# Varying a minibinder against a Streptomyces carboxymuconolactone decarboxylase family protein

Our target was a carboxymuconolactone decarboxylase family protein from Streptomyces.

Target sequence: MCSLRPENLPKLDLPADSELDADTAAFLTSLPRLNVWRMIARTGMVREYQAALSVMFGPDWIPGADREVIALRTFRQNASDYEVPQHFVLAEAAGLSRELSQAVLEDELDRLAPWFQRLCRMVDDMSTQAKLNAAQVRELVSHYGSQDKAAQAIMTMAWFHMLTRFVDSAGVPIDAGPDAYSGLSAPTRNG

Starting minibinder: DDDQEERIERVLDKAERYLNGDDDDDDDDDYFKALGMTPPQIRAVIQMLKWILRIQREFRRRRRR

This is the structural model for those sequences.
Amino acid sequence: MCSLRPENLPKLDLPADSELDADTAAFLTSLPRLNVWRMIARTGMVREYQAALSVMFGPDWIPGADREVIALRTFRQNASDYEVPQHFVLAEAAGLSRELSQAVLEDELDRLAPWFQRLCRMVDDMSTQAKLNAAQVRELVSHYGSQDKAAQAIMTMAWFHMLTRFVDSAGVPIDAGPDAYSGLSAPTRNG
Amino acid sequence: DDDQEERIERVLDKAERYLNGDDDDDDDDDYFKALGMTPPQIRAVIQMLKWILRIQREFRRRRRR
Repeated sequence: MCSLRPENLPKLDLPADSELDADTAAFLTSLPRLNVWRMIARTGMVREYQAALSVMFGPDWIPGADREVIALRTFRQNASDYEVPQHFVLAEAAGLSRELSQAVLEDELDRLAPWFQRLCRMVDDMSTQAKLNAAQVRELVSHYGSQDKAAQAIMTMAWFHMLTRFVDSAGVPIDAGPDAYSGLSAPTRNG
Repeated sequence: DDDQEERIERVLDKAERYLNGDDDDDDDDDYFKALGMTPPQIRAVIQMLKWILRIQREFRRRRRR
């Protein structure tokens, strides 16, 4: 019996539809079929979480490439593997090539545009120091030309730090495994 | 904005062709394989990209009001 491997550690189970009220279970069918959404449903805040995330993917937020640099760097810094494959694809859709995404993960920062390098360093500082310093905040304001955009960048960094901590603490299973929601959903009932 | 929708649609087409087993190639095939993505994971990412398109279109519609 091998009980010391990470996949055998205590974790929360993904909720079955019978554990969710009918409105929540129906709402999940409108979302991407990822285990993280099903686990968030345990908190009771999945609608509010989706609404907040939709603002972050909207056209009035910081550029999608900047968001994905921040996300990928956060996954590296917090050693969170769950999110990485999906965000490579999201990054490409946002205009960040696979090679640049790999450079973020592999700490090959000299291959990145100067602003992406600075974003990675800010993420690193948030991971180790829990905050940005005043010079970094001024740099965000200067780069984006707006305190609103600087706040969006800071929120994006904090958001992905929160996400990685939730995913890894709750033990959200990889979507390709035998417990994966995407493999356990019943799309054929829809026939 | 328009460039972003086009990029999303190109990535969607790439992912859907990969799932359908089109004999296209091959840098794209290596991409999903290198990420270790299974068909269920790729389907979920397609759903994410479609969700993002809806968000972009929803915000554009609201701004015209």

Every structure and binding change you will meet here was predicted by computation, and none was measured.

## 1. Met48Gln

We began in the binder's third helix, where Met48 lay against the target's Pro32, Leu34 and Leu90. Glutamine was predicted to be beneficial, and this variant became the template, the best design so far and the basis for further mutations.

Gln48 kept only Leu90, and binder Val45 lost target Gln86. Those losses don't explain a gain, though a polar amide may suit a partly exposed site.

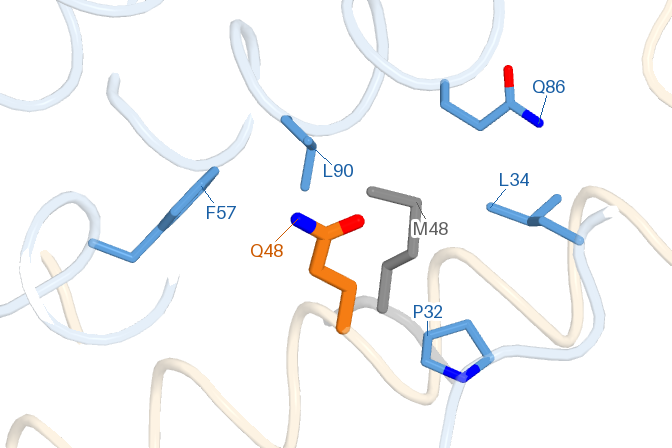
Met48Gln near target Pro32, Leu34 and Leu90, with the old side chain gray, the new one orange and target residues blue. Here and below, any dashes link polar atoms that lie close in one sampled model; some don't hold up in repeat predictions, and the text doesn't count them.

## 2. Val11Tyr

In the binder's first helix, Val11 touched target Glu92 and Ala93. With tyrosine there, the modelled interface deteriorated sharply.

Tyr11 kept both partners and even hydrogen-bonded to Glu92. But binder Arg7 lost target Ala94, and binder Leu49 lost target Leu90. The bulky ring probably disturbed how the helices sat on the target.

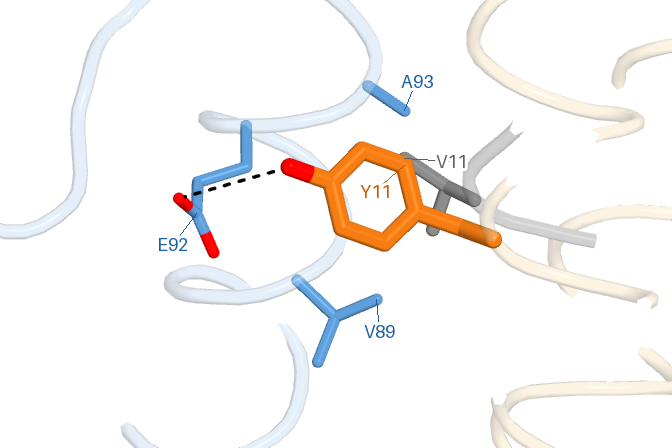
Val11Tyr beside target Val89, Glu92 and Ala93.

## 3. Tyr31Phe

Now to the binder's second helix, where Tyr31 rested on target Glu92 and Arg98. Removing its hydroxyl was predicted to be neutral, so the template stood.

Phe31 kept those neighbors and added target Phe88 and Val89. The hydroxyl seemed dispensable, and the extra packing brought no evident reward.

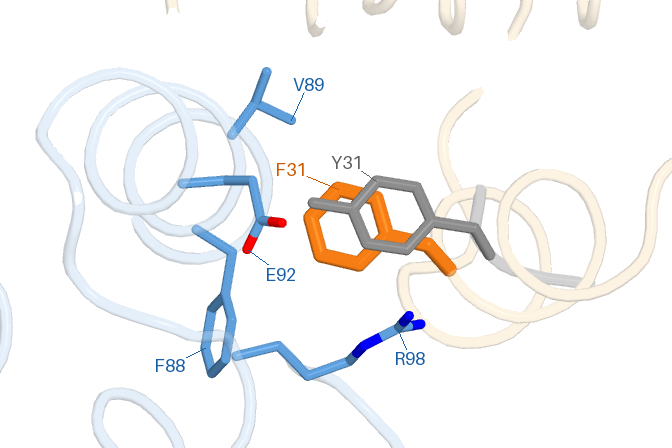
Tyr31Phe among target Phe88, Val89, Glu92 and Arg98.

## 4. Val11Ala

What about shrinking binder Val11, the neighbor of target Glu92 and Ala93? The modelled interface was about as good as before, and valine stayed.

Ala11 only grazed Ala93, while binder Tyr31 picked up target Val89. Set beside the tyrosine result, this suggested a position with limited room that did not need filling.

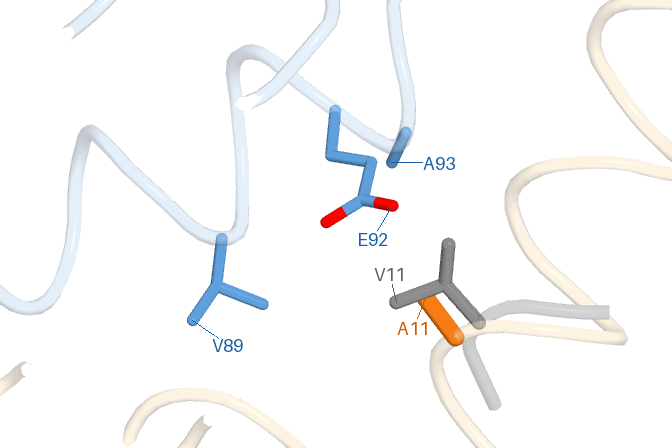
Val11Ala beside target Val89, Glu92 and Ala93.

## 5. Gln56Glu

Farther along the binder's third helix, Gln56 leaned on Pro59 in a target loop. Introducing a negative charge was predicted to be neutral and was not carried forward.

Glu56 made only faint contact with Pro59, so the glutamine's packing had probably contributed little.

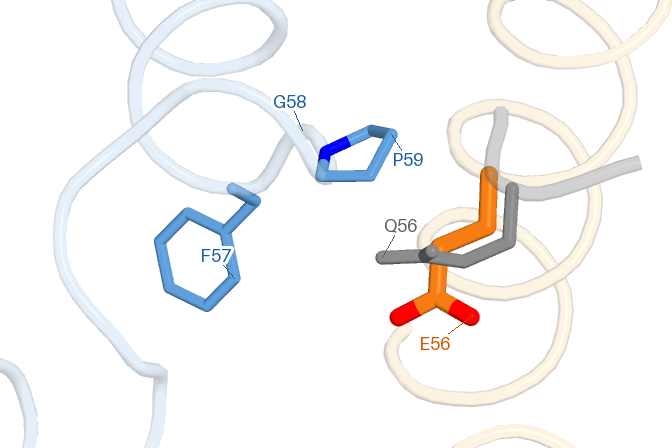
Gln56Glu near target Phe57, Gly58 and Pro59.

## 6. Ile8Leu/Trp51Pro

Here two binder positions changed together. Ile8, in the first helix, brushed target Ala93, while Trp51, in the third, lay across target Gln50, Leu53 and Ser54. This variant was expected to be a much weaker binder.

Leu8 still brushed Ala93, but Pro51 held no stable contact, and binder Phe59 lost target Pro59. Proline is the natural suspect, since it removes a broad ring and disrupts helical hydrogen bonding, but neither mutation was tried alone.

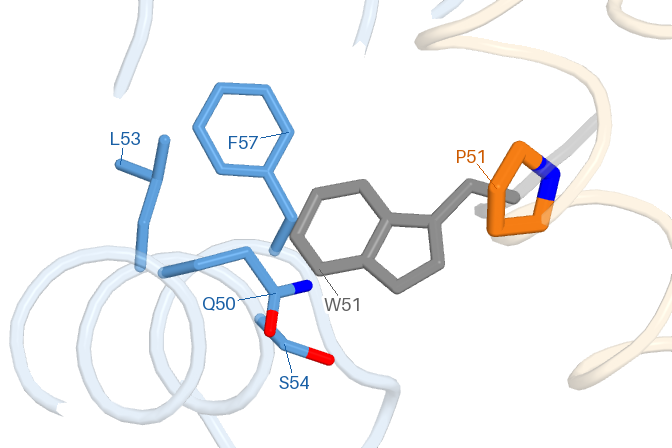
Trp51Pro facing target Gln50, Leu53, Ser54 and Phe57.

## 7. Asp29Leu/Tyr31Phe

Both of these mutations fell in the binder's second helix. Asp29 had no lasting target contact, and Tyr31 touched target Glu92 and Arg98. The pair was predicted to be neutral, leaving the template unchanged.

Leu29 also stayed clear of the target, while Phe31 added target Val89. Since Tyr31Phe alone had made little difference, the charge at position 29 probably mattered little too.

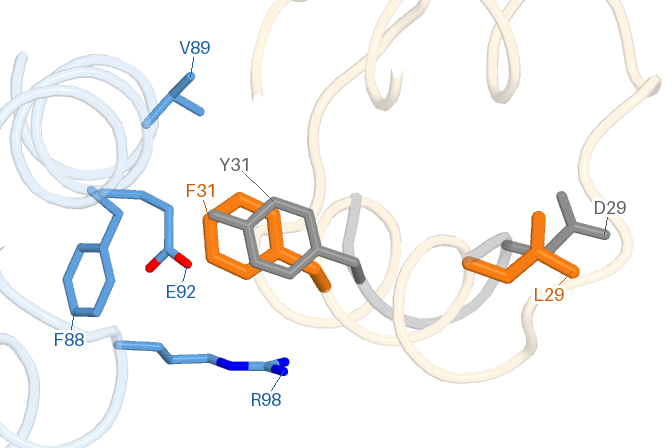
Asp29Leu/Tyr31Phe, shown with target Phe88, Val89, Glu92 and Arg98.

## 8. Phe32Ser/Met37Trp

Phe32, in the binder's second helix, just reached target Val89, and Met37, in the following loop, sat on target Pro85 and Val89. Together, the mutations were predicted to be strongly deleterious.

Ser32 lost touch with the target, and although Trp37 kept methionine's partners, the binder shifted. Its Leu49 moved from target Leu90 to Val89, and its Trp51 traded target Ser54 for Pro32. Lost support at 32, crowding at 37, or both could have been responsible.

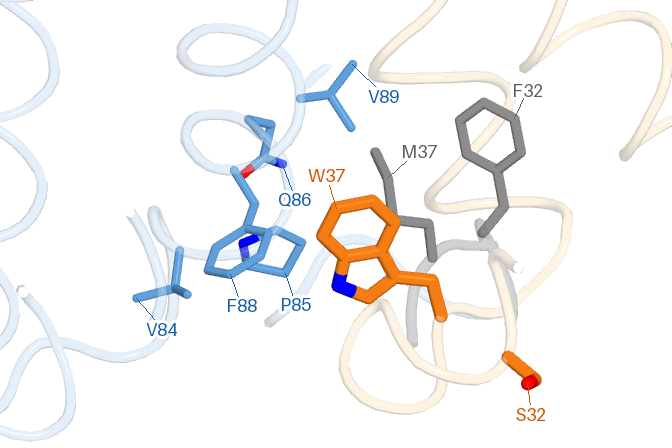
Phe32Ser/Met37Trp near target Pro85, Phe88 and Val89.

## 9. Val45Trp

Back in the binder's third helix, Val45 nestled against target Val89 and Leu90. The modelled interface deteriorated badly when tryptophan took its place.

Trp45 touched target Pro85, Gln86 and Val89 but missed Leu90, as binder Leu49 now did too. The ring was probably too large to let the helix settle onto this hydrophobic patch.

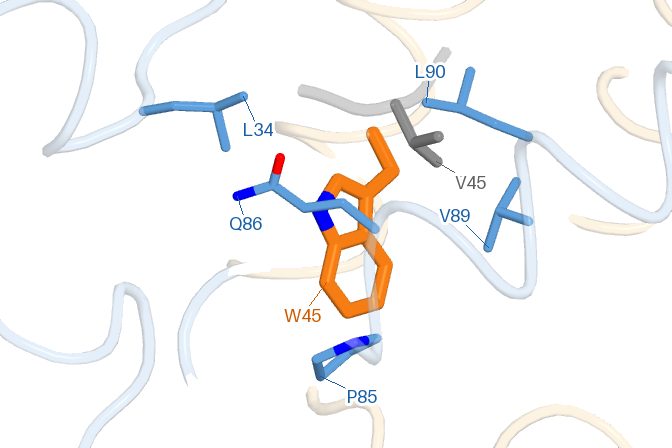
Val45Trp among target Pro85, Gln86, Val89 and Leu90.

## 10. Phe32Val

Next, binder Phe32, with its slight touch on target Val89, was mutated by itself. The valine variant was expected to be a far weaker binder.

Val32 had no steady partner on the target, binder Arg7 lost target Ala94, and Leu49 again left target Leu90. Why should so marginal a contact matter? Perhaps the ring braced the binder's own helices, which would also fit the serine-containing variant.

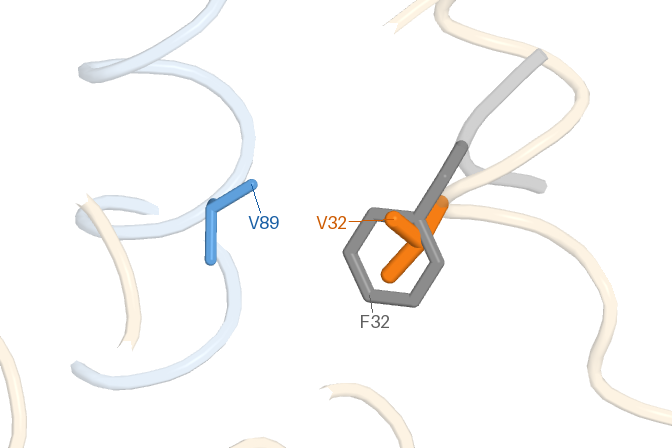
Phe32Val near target Val89.

## 11. Gln56Met

We returned to binder Gln56, still resting on target Pro59. Methionine was predicted to be neutral, and the template kept glutamine.

Met56 formed no persistent target contact. As with glutamate, giving up this packing appeared to cost little.

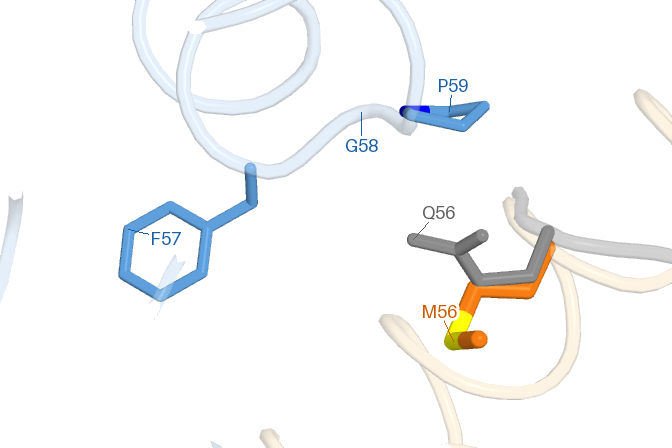
Gln56Met near target Phe57, Gly58 and Pro59.

## 12. Ile55Leu/Gln56His

These neighbors in the binder's third helix met the target where a helix runs into a loop, Ile55 at target Ser54 and Gln56 at target Pro59. The modelled interface improved, and the double mutant became the template.

Leu55 kept Ser54 and reached target Gly58, while His56 retained Pro59. Leucine favors helices and may have fitted better against the glycine backbone, and a histidine ring can lie against proline. We cannot separate their contributions.

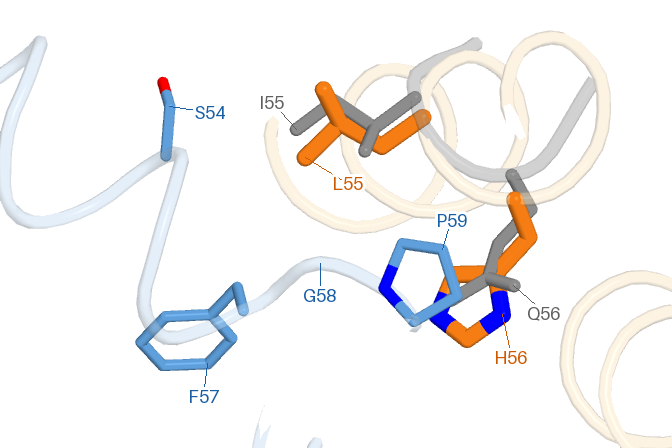
Ile55Leu/Gln56His beside target Ser54, Gly58 and Pro59.

## 13. Leu49Tyr

In the new template's third helix, Leu49 contacted target Leu90. Substituting tyrosine was predicted to be highly deleterious.

Tyr49 hydrogen-bonded to the backbone of target Val89 and Ala93, but it left Leu90, and so did binder Val45. Binder Val11 also lost target Ala93. The new hydrogen bonds apparently could not repay the loss of snug hydrophobic packing.

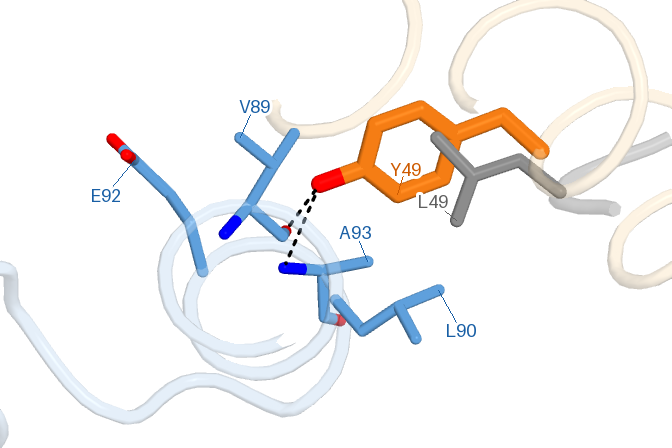
Leu49Tyr among target Val89, Leu90 and Ala93.

## 14. Tyr31Phe

This mutation came up again in the updated template, where binder Tyr31 touched only target Arg98. It was once more predicted to be neutral, and tyrosine remained.

Phe31 added target Val89 and Glu92, but either aromatic ring seemed to serve.

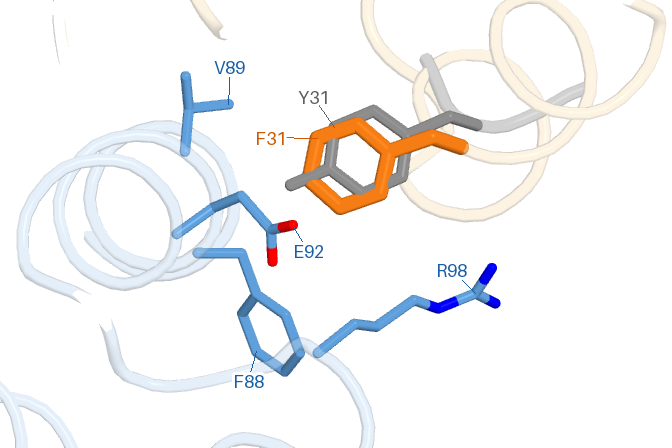
Tyr31Phe among target Phe88, Val89, Glu92 and Arg98.

## 15. Gln48Asn

Here binder Gln48, which lay against target Leu90, was shortened by a carbon. The modelled interface held about level, so glutamine was retained.

Asn48 touched target Pro32 instead. That suggested an amide suited this position without depending on a particular partner.

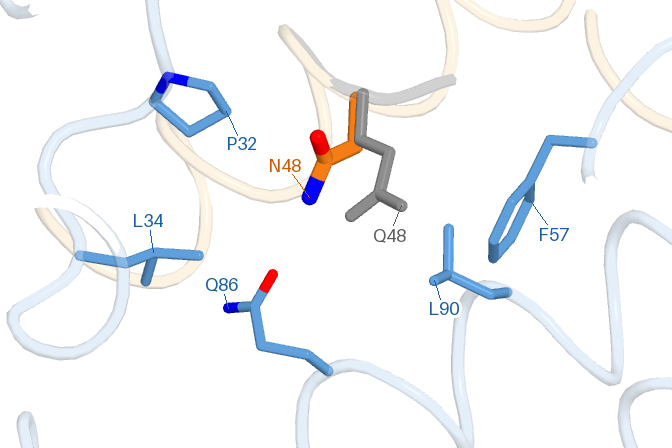
Gln48Asn near target Pro32, Leu34 and Leu90.

## What the target wants from a binder

The best design overall carried Met48Gln/Ile55Leu/Gln56His. Its interface was predicted with confidence, and it was expected to be a much stronger binder than the starting design.

Final sequence: DDDQEERIERVLDKAERYLNGDDDDDDDDDYFKALGMTPPQIRAVIQQLKWILRLHREFRRRRRR

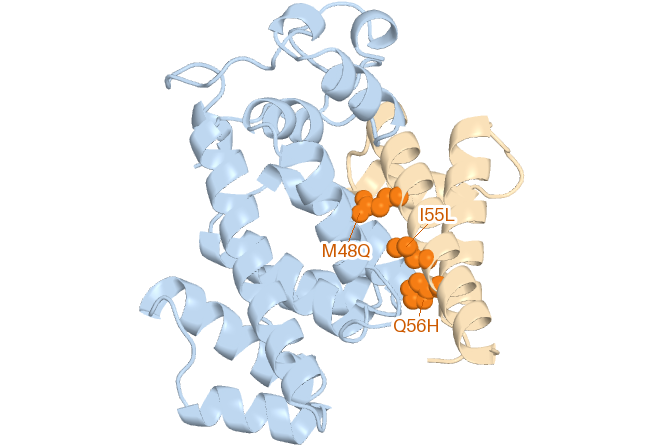
The final complex, with the target pale blue, the binder pale orange and side chains that differ from the start as orange spheres.

So what should you take away? The predictions favor compact hydrophobic side chains at binder positions 45 and 49, against the target's Val89 and Leu90 patch, and a polar amide beside them at 48. The contact between Leu49 and Leu90 disappeared in every variant predicted to be strongly deleterious except the one containing proline.

Farther along that helix, they favor keeping Trp51 across target Gln50, Leu53 and Ser54, and pairing Leu55 with His56 along target Ser54, Gly58 and Pro59. Elsewhere on the binder, they favor a small residue at 11, either tyrosine or phenylalanine at 31, and phenylalanine at 32, despite its slight contact. Binder Leu35, Gln47 and Ile52 also met the target, at Phe88, Ser30 and Phe57 respectively, but were never varied.

The predictions argue against large aromatics at 11, 45 and 49, and against shrinking Phe32. Proline at 51 and tryptophan at 37 remain suspect, though neither was tested alone. Above all, they favor preserving the hydrophobic fit around target Leu90 over adding hydrogen bonds at its expense.